The target is a metallophosphoesterase from Rhodobacterales.

Target sequence: MNAAIIANFQACVSHDDDLWILGDFAFGRSDDVGQMESWFHSLPGRKHLIIGNHDDEAVISLPWQSVEYMTELEDGAFPLVLCHYPMITWNRARRGALQLFGHVHDQWPGSRNSVNVGVDQWGFRPVQLAEVQRRAAKLPVNKHWADVEHGNELE

Starting minibinder sequence: MIRFRPGDGVRFRPTRAAVENARRFARYVEELLPELSGAERARVEELLEEYRRTGFLPWELSQHVMAVRARRQ

This is the structural model for those sequences.
């Protein structure tokens, strides 16, 4: 994370917002704990971590509002599943739950039902759910998701 | 990264680890109080009391911690 990204977040996120980071916060920079802590404290809002594969104990022990490997949220009545990794299926996938992930950076924007919310995909700014939903509507359905979620309907 | 506003109605439950990390951070801030004086110490004491009442760490505490760290460098 760098100063330009922090400035973007400070411009967009208020101190009352909940900011969810879907992993790889400090990219395993445990030998630079002071800088990592400075990045954490510079980000506005109540911060939540979904643990990624590069998040070590120094990252996990920061004063996050929540720390999980995977979580299920509802924005109003709209269900979400948050995980560092893109998933093939998830709880309530056939009932409209949107899966949000990071990990793959700029290599894949996701699909209609599962969307990459990494900063690489969003101009290095945080997103809101409405923006994610608008992009999802324009993305193709993942064939593997369709196979596992619609395969049982044929029987 | 995704953000939600307070009016969005998103609910979460703090994990035991997150509660313990917040308590550890609050204790670290309390240990800094002797290094603070005047209005800064009074403000940090107010923010710590808010944390104890609500269970949520006020974001402004981060700014005070950052100021202390900058002075030490």
């Amino acid at each position: 994370m760098n100063a330009a990204i922090i400035a973007n977040f400070q411009a967009c996120v208020s101190h009352d917002d909940d900011l969810w980071i879907l992993g790889d916060f400090a990219f395993g920079r445990s030998d630079d704990v002071g800088q990592m802590e400075s990045w954490f404290h510079s980000l506005p809002g109540r911060k939540h971590l979904i643990i990624g594969n590069h998040d070590d104990e120094a990252v996990i022990s920061l004063p996050w509002q929540s720390v999980e490997y995977m979580t299920e949220l509802e924005d109003g009545a709209f269900p979400l599943v948050l995980c560092h990794y893109p998933m093939i299926t998830w709880n309530r996938a056939r009932r409209g739950a949107l899966q949000l992930f990071g990990h793959v950076h700029d290599q894949w924007p996701g699909s209609r039902n599962s969307v990459n919310v990494g900063v690489d995909q969003w101009g290095f700014r945080p997103v809101q759910l409405a923006e994610v939903q608008r992009r999802a509507a324009k993305l193709p359905v993942n064939k593997h998701w369709a196979d596992v979620e619609h395969g049982n309907e044929l029987e | 990264m995704i953000r939600f506003r307070p009016g969005d109605g998103v609910r979460f439950r703090p994990t035991r680890a997150a509660v313990e990390n917040a308590r550890r951070f609050a204790r670290y801030v309390e240990e800094l109080l002797p290094e603070l004086s005047g209005a800064e110490r009074a403000r940090v004491e107010e923010l710590l009391e808010e944390y104890r009442r609500t269970g949520f760490l006020p974001w402004e505490l981060s700014q005070h911690v950052m100021a202390v760290r900058a002075r030490r460098q």

All structures and binding changes described here are computed predictions, not laboratory measurements.

## Trial 1: Arg5, Trp59, Ser62

The starting design, as the current lead, receives Arg5Lys, Trp59Thr and Ser62Asn. Arg5 only grazes target Asp17 and Gln128, while Trp59 and Ser62 pack against and hydrogen-bond to target His15 and His41, respectively. The variant ranks worse, and its placement on the target is uncertain. Disturbing both histidine contacts is a plausible cause, though the substitutions cannot be judged separately.

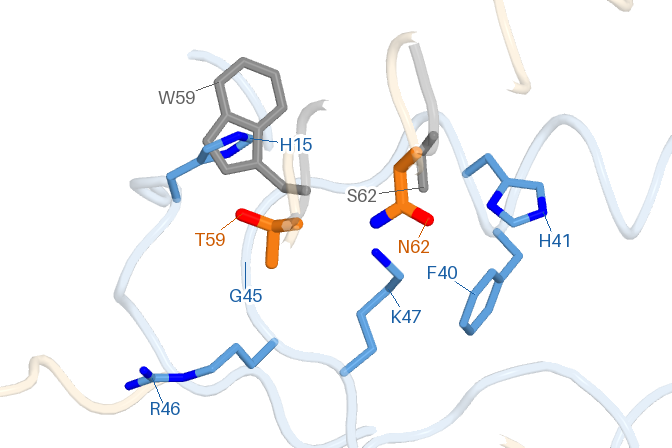
Trp59Thr and Ser62Asn near target His15 and His41, with old side chains in gray, new ones in orange and target residues in blue. Each close-up shows one of several predicted models, with close polar atoms joined by dashes; a bond that most other predictions lack is treated as absent in the text.

## Trial 2: Phe4, Asn21, Ala22

This trial combines Phe4Arg, Asn21Tyr and Ala22Ile. Phe4, on the binder's N-terminal strand, lies against target Trp20, Asp75 and Leu80. In the first helix, Asn21 hydrogen-bonds to the target backbone at Ile60 and Leu62, and Ala22 brushes target Pro63. The combination is predicted to weaken binding, and no reliable complex emerges. Placing a charge on a largely nonpolar patch and removing the asparagine's amide could both contribute.

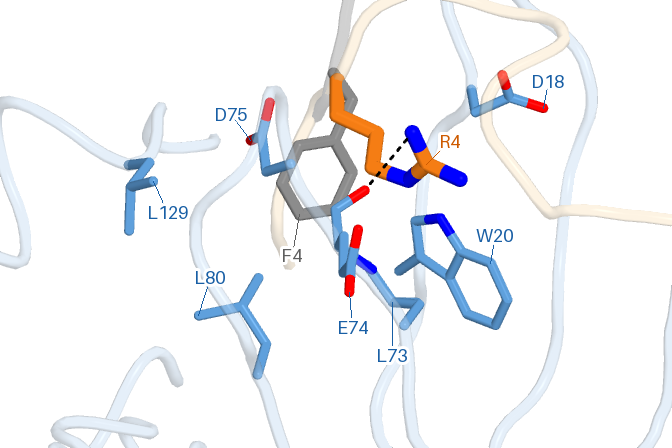
Phe4Arg among target Trp20, Leu73, Asp75 and Leu80.

## Trial 3: Gly55, Leu57, Arg69

The substitutions are Gly55Tyr, Leu57Pro and Arg69Lys. In a binder loop, Gly55 skims target Gln65 and Leu57 rests on target Pro63; Arg69, in the third helix, forms a salt bridge with target Glu37. The set is predicted to be neutral and is not kept. Lys69 preserves the salt bridge, suggesting that either positive side chain can serve. Tyr55 and Pro57 make only light contact, while binder Phe12 and Trp59 gain packing on target Asp18 and Ser42, perhaps in compensation.

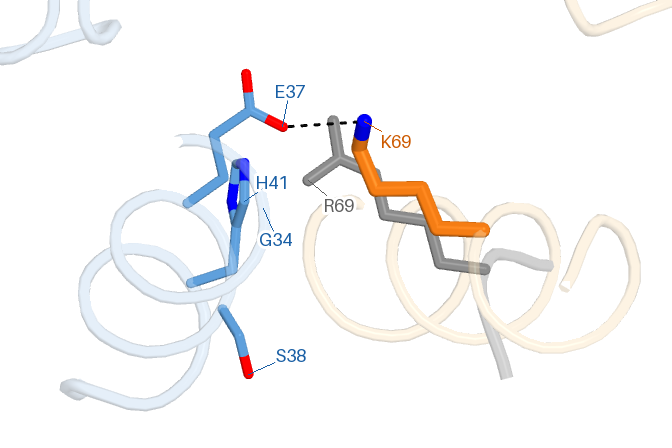
Arg69Lys beside target Gly34, Glu37 and Ser38.

## Trial 4: Asp8, Ala18, Arg69

Asp8Leu, Ala18Thr and Arg69Asn are made together. Loop residue Asp8 has a backbone hydrogen bond to target Gly76 but sits near the like-charged target Asp75. Ala18 touches target Ser66, and Arg69 pairs with target Glu37. The variant comes out behind in the prediction, without a dependable binding mode. Asparagine cannot keep the salt bridge and branched threonine may crowd the helix contact, possibly outweighing any relief of charge repulsion.

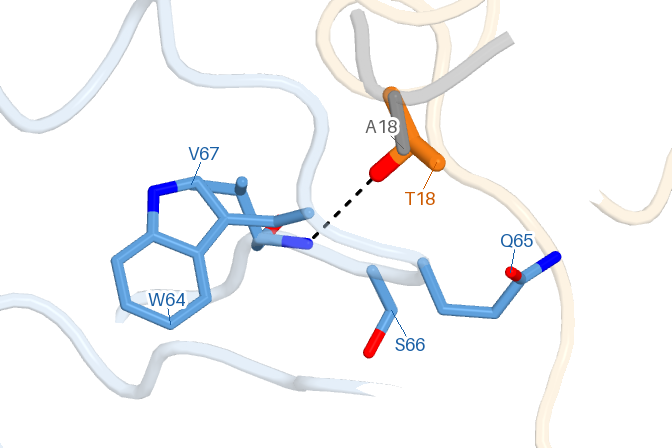
Ala18Thr next to target Gln65, Ser66 and Val67.

## Trial 5: Met1, Ala18, Arg24

Here Met1Phe and Arg24Ala accompany Ala18Thr. Met1 nestles among target Phe9, Ile21 and Val119, Ala18 meets target Ser66, and Arg24 hydrogen-bonds to the backbone of target Ser61. Together they are predicted to be deleterious, leaving the binder's position unresolved. A rigid ring may fit the pocket less well than flexible methionine, but the shortened residue 24 or the threonine could also be responsible.

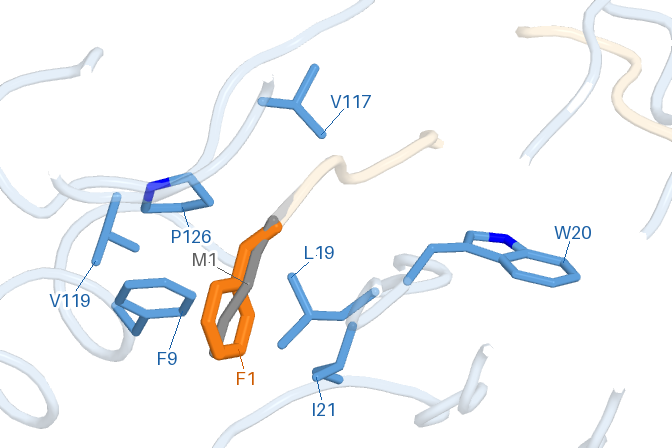
Met1Phe among target Phe9, Ile21 and Val119.

## Trial 6: Ser62

Ser62Ala removes just a hydroxyl from the binder's third helix, where the serine touches and hydrogen-bonds to target His41. This is predicted to diminish binding, and the binder no longer docks convincingly. Since nothing else changes, the hydrogen bond probably matters, which may also bear on trial 1.

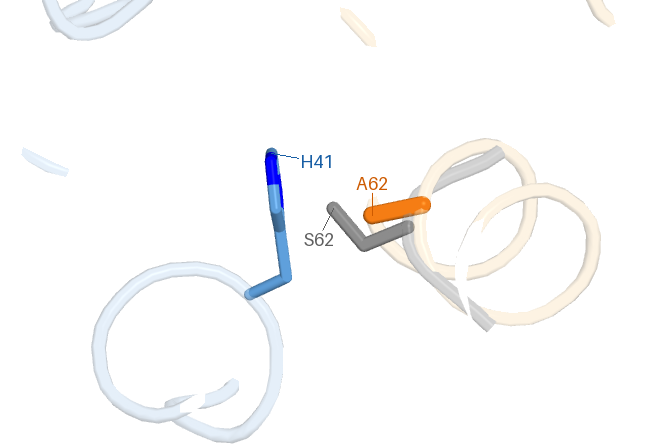
Ser62Ala beside target His41.

## Trial 7: Phe4, Thr15, Arg24

This variant carries Phe4Pro, Thr15Ile and Arg24Ser. Besides packing its ring, Phe4 shares a backbone hydrogen bond with target Asp18. Thr15 lies against target Glu68, and Arg24 reaches the backbone of target Ser61. It ranks worse than the current lead, with no trustworthy arrangement of the two chains. Proline is a natural suspect, since it lacks a backbone NH and suits strand pairing poorly, but its effect is not isolated.

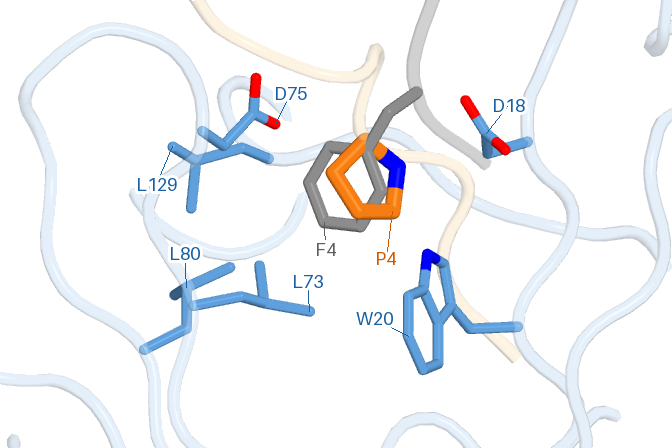
Phe4Pro near target Asp18, Trp20 and Leu80.

## Trial 8: Met1, Phe4, Ser62

Met1Trp, Phe4Tyr and Ser62Tyr each enlarge a side chain. Met1 occupies the pocket at target Phe9 and Ile21, Phe4 covers target Trp20 and Leu80, and Ser62 bonds to target His41. The prediction puts this variant behind and gives it no clear placement. Crowding at any of these sites is possible, and losing the serine might suffice, given trial 6.

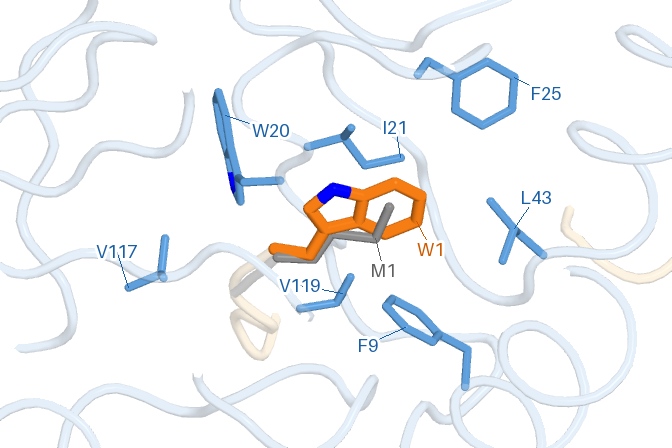
Met1Trp among target Phe9, Ile21, Val117 and Val119.

## Trial 9: Ile2

Ile2Arg changes a strand residue that pairs with the backbone of target Trp20 and packs against target Leu100, Val127 and Gln128. The substitution is predicted to weaken binding, and the geometry of the complex becomes uncertain. These mostly hydrophobic surroundings probably cannot repay the cost of stripping water from a charged group.

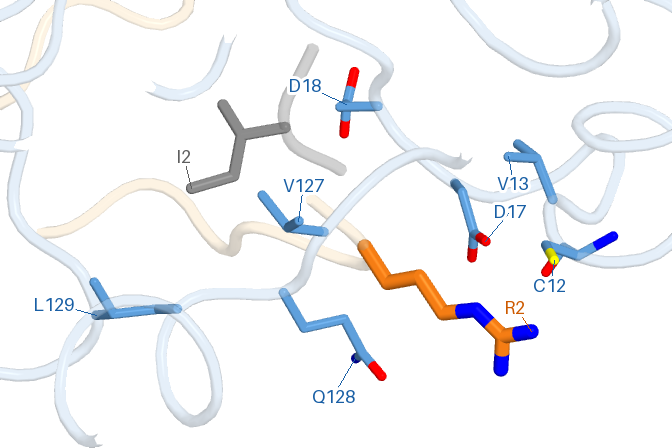
Ile2Arg, with the variant laid onto the earlier design's pose, near target Val127, Gln128 and Leu129.

## Trial 10: Asn21

Asn21Ala is tested alone. The asparagine rests on target Ser61 and hydrogen-bonds to the backbone on either side, at Ile60 and Leu62. The variant ranks worse and yields no well-defined complex. A methyl group cannot make those bonds, so the amide likely helps locate the first helix, a reading consistent with the tyrosine in trial 2.

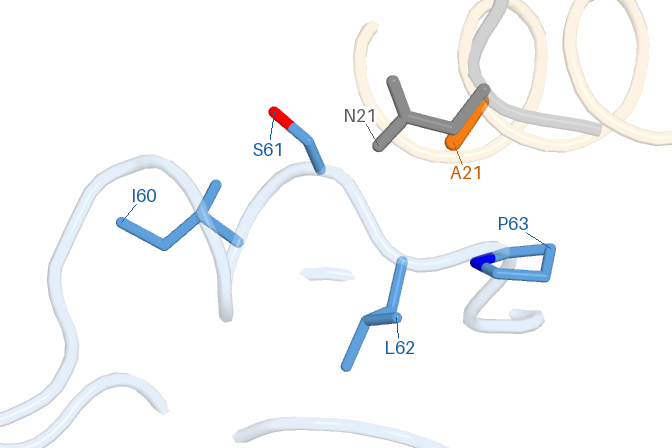
Asn21Ala beside target Ile60, Ser61 and Leu62.

## Trial 11: Pro6, Phe12, Ala17

The substitutions are Pro6Ala, Phe12Tyr and Ala17Val. Pro6 touches target Asp16, and Phe12, also in a loop, lies against target Trp20, Arg46, His48 and Gln65. Ala17, in the first helix, has no steady partner. The set is predicted to strengthen binding and becomes the current lead.

Val17 now reaches target Val67, Ala6 keeps the Asp16 contact, and Tyr12 retains the ring's partners except Arg46. The added hydrophobic contact between valines is an attractive explanation, although no substitution can be credited alone.

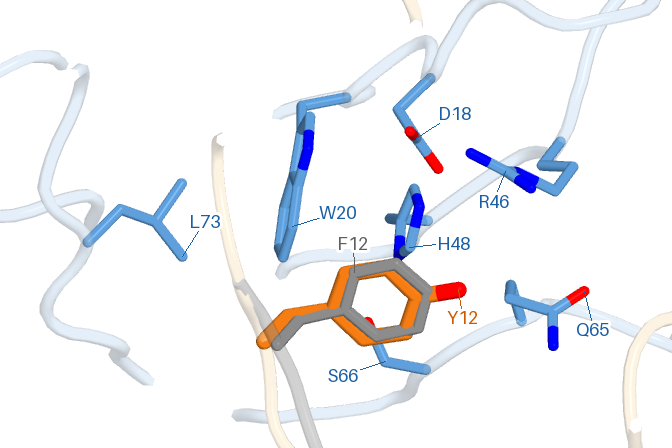
Phe12Tyr among target Trp20, Arg46, His48 and Gln65.

## Trial 12: Arg5, Val10, Met66

Arg5Asn, Val10Asp and Met66Glu come next. Arg5 lightly touches target Asp17 and Gln128, Val10 sits on target Leu73 and Asp75, and Met66 lies along target Ser38 and His41. The variant comes out behind in the prediction. Asn5 and Glu66 add hydrogen bonds to target Gln128 and Ser38, but Asp10 loses steady contact. A carboxylate is a poor match for a leucine and another aspartate, which may outweigh the new bonds.

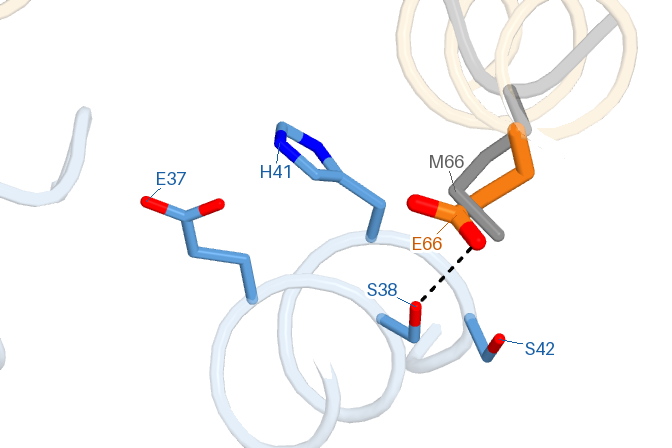
Met66Glu beside target Ser38 and His41.

## Trial 13: Arg5, Asp8, Gly9

Arg5His, Asp8Leu and Gly9Ala all fall in the loop after the binder's strand. Arg5 grazes target Asp17 and Gln128, Asp8 is near target Asp75, and Gly9 brushes target Glu74. This variant ranks far worse.

His5 now lies on target Asp75, Leu8 scarcely reaches target Asp18, and Ala9 has no stable contact. Binder Trp59 gains target Leu43, but Met1, Phe4 and Ala6 lose their packing on target Val119, Leu73 and Asp16, respectively. A reshaped loop may be unsettling the neighboring strand.

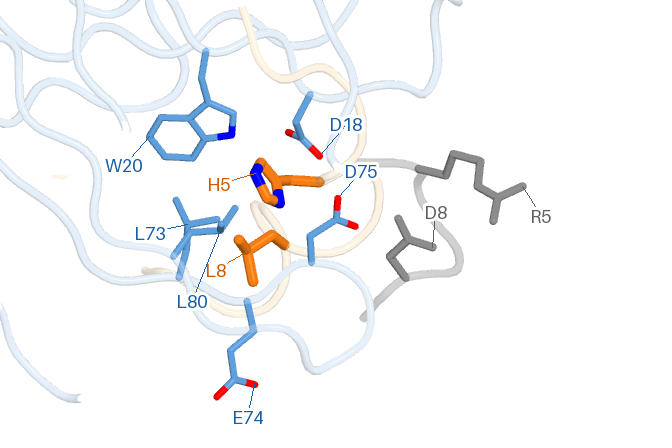
Arg5His and Asp8Leu, with the old binder laid onto the new pose, near target Asp18, Glu74 and Asp75.

## Trial 14: Tyr12, Val17, Trp59

This trial makes Tyr12Phe, Val17Pro and Trp59Phe. Tyr12 contacts target Trp20, His48 and Gln65, and Val17 meets target Val67. Trp59 rests on target His15 and Pro44 and hydrogen-bonds to the backbone of target Leu43. The changes are predicted to diminish binding.

Phe12 keeps the same partners, Phe59 still packs but makes no hydrogen bond, and Pro17 loses touch with the target. Losing the valine contact is a plausible cause that agrees with trial 11, though the ring changes may contribute.

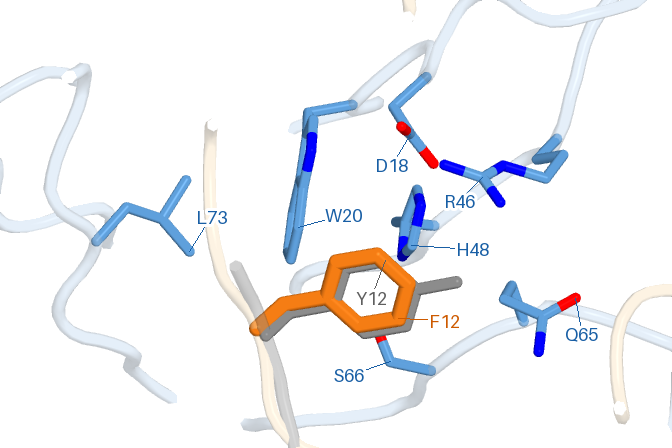
Tyr12Phe among target Trp20, His48 and Gln65.

## Trial 15: Phe56, Trp59, Met66

Phe56Leu, Trp59Tyr and Met66Leu are combined. Phe56 lies against target Gln65, Trp59 engages target His15, Leu43 and Pro44, and Met66 covers target Ser38 and His41. The variant comes out ahead in the prediction and becomes the current lead.

Leu56 only skims Gln65, Tyr59 keeps the His15 and Pro44 packing without the bond to Leu43, and Leu66 keeps both partners. Those contacts do not explain the gain. It may come from a subtly reseated third helix, as binder Arg69 adds hydrogen bonds to target Ser38 and the backbone of target Gly34.

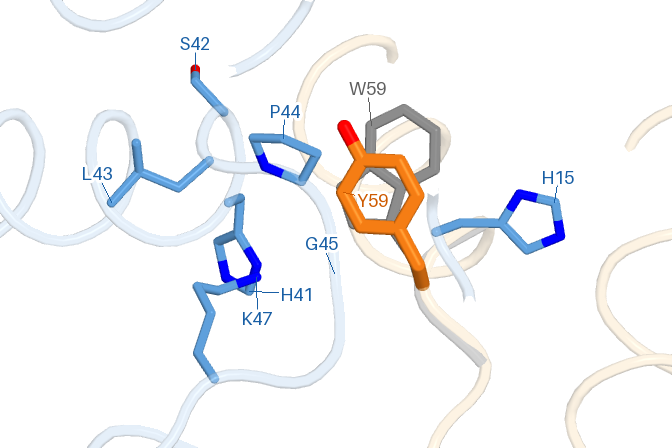
Trp59Tyr near target His15, Ser42, Leu43 and Pro44.

## Trial 16: Ala22

Ala22Arg alters a first-helix position that has no steady contact with the target. It is predicted to be beneficial and is carried into the current lead. Arg22 has no steady partner either, but binder Tyr12 gains a hydrogen bond to target Gln65 and packing on target Ser66, and binder Arg13 forms a salt bridge with target Glu68. The effect appears indirect, perhaps through the positioning of the preceding loop.

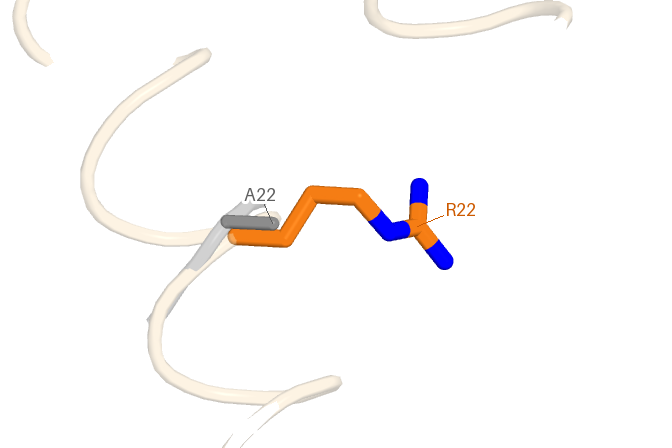
Ala22Arg, with no target residue close enough to be drawn.

## Trial 17: Tyr12, Leu56, Tyr59

The variant carries Tyr12Met, Leu56His and Tyr59Ile. Tyr12 engages target Trp20, His48, Gln65 and Ser66, and Leu56 now touches target Arg46. Tyr59 sits on target His15 and Pro44 and, in the current lead, hydrogen-bonds to the backbone of target Ser42. The set is predicted to weaken binding greatly.

Met12 contacts target Asp18, Trp20 and His48, and Ile59 contacts target His15, Gly45 and Arg46, but both tyrosine hydrogen bonds are gone. His56 bonds to target Gln65 and Arg22 reaches target Pro63 through Gln65, while binder Asn21, Gly55 and Leu57 lose contacts. Removing both rings may rearrange the interface in ways the new bonds cannot offset.

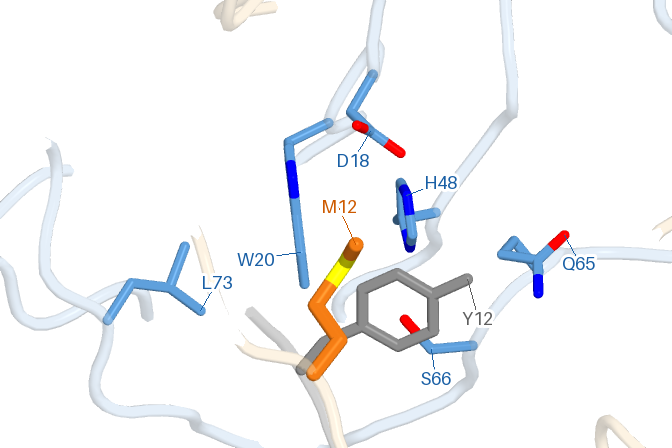
Tyr12Met among target Asp18, Trp20, His48 and Gln65.

## Trial 18: Gly9

Gly9Asn adds a side chain to a loop residue that just brushes target Glu74. It ranks about the same, so the current lead stays. Asn9 makes only glancing contact with target Glu74 and Gly76, suggesting that glycine is not essential here. The hydrogen bond from Tyr12 to target Gln65 and the salt bridge from Arg13 to target Glu68 disappear, which cautions against giving them much weight in trial 16.

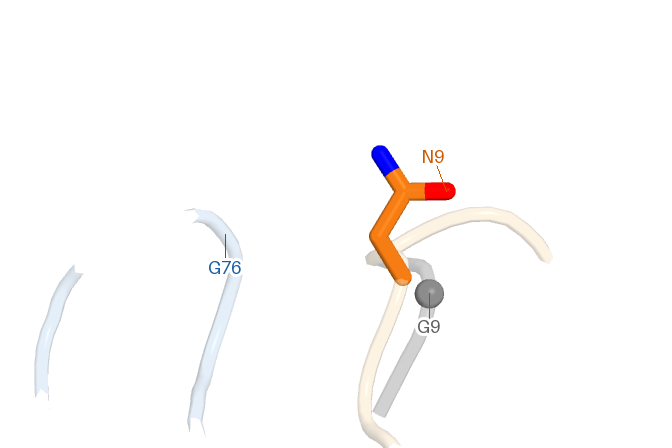
Gly9Asn beside target Gly76.

## Trial 19: Ile2, Arg3, Phe4

Ile2Val, Arg3Phe and Phe4Val change the binder's strand. Ile2 touches target Leu100 and Val127, Arg3 forms a salt bridge with target Asp17 and hydrogen bonds with target Cys12 and Gln128, and Phe4 covers target Trp20, Leu73, Asp75 and Leu80. The combination is predicted to be neutral and is not adopted.

The strand's backbone pairing survives. Val2 stays on target Leu100, and Phe3 packs broadly, including against target Val13, Leu19 and Pro126. Val4 packs only against target Asp75, and binder Val10 and Tyr12 also lose packing. New nonpolar contact at position 3 may balance the losses.

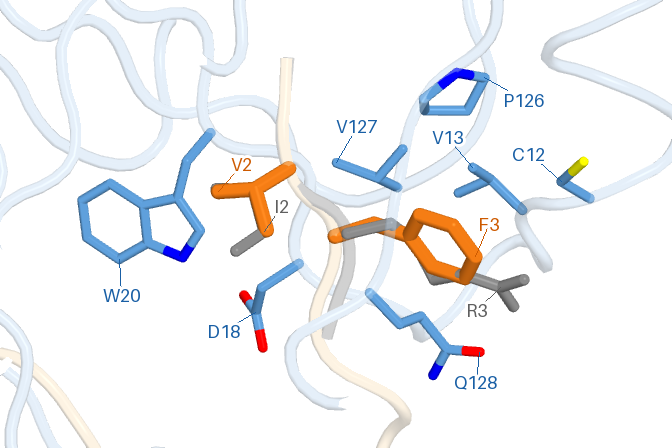
Arg3Phe and Ile2Val near target Val13, Trp20, Pro126 and Val127.

## What the predictions favor

The best design overall comes from trial 16 and ranks far better than the start. It carries Pro6Ala, Phe12Tyr, Ala17Val, Ala22Arg, Phe56Leu, Trp59Tyr and Met66Leu.

Final sequence: MIRFRAGDGVRYRPTRVAVENRRRFARYVEELLPELSGAERARVEELLEEYRRTGLLPYELSQHVLAVRARRQ

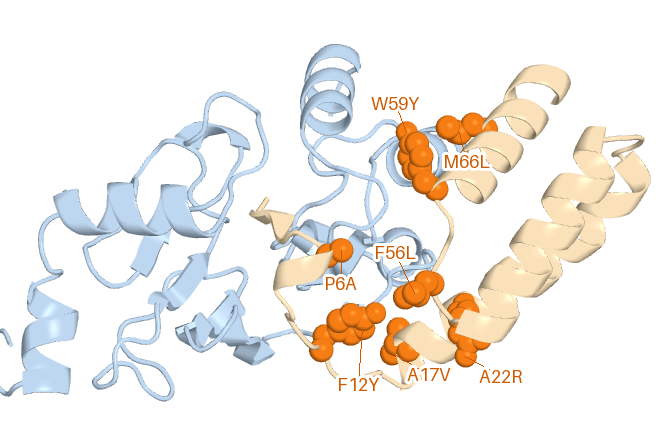
The final complex, with the target in pale blue, the binder in pale orange and side chains that differ from the start as orange spheres.

The predictions favor an N-terminal binder strand paired with the target backbone at Asp18, Trp20 and Val127. Flexible Met1 fills a hydrophobic pocket, and nonpolar side chains suit binder positions 2, 4 and 10. Arg3 pairs with target Asp17, though phenylalanine is tolerated alongside smaller neighbors.

Among the binder's polar contacts, the clearest evidence supports Asn21 against the target backbone and Ser62 against target His41. Arg22 is also favored on its own, apparently indirectly. Combined substitutions point less firmly to tyrosines at binder positions 12 and 59, valine at 17 facing target Val67, leucine at 66, and a positive charge at 69 facing target Glu37.

The predictions disfavor arginine at binder position 2 and removal of the polar groups at 21 or 62. With less certainty, they also argue against bulky rings at 1, charge at 4 or 10, proline at 4 or 17, leucine at 8, threonine at 18, shortening Arg24, and giving up the aromatic rings at 12 and 59.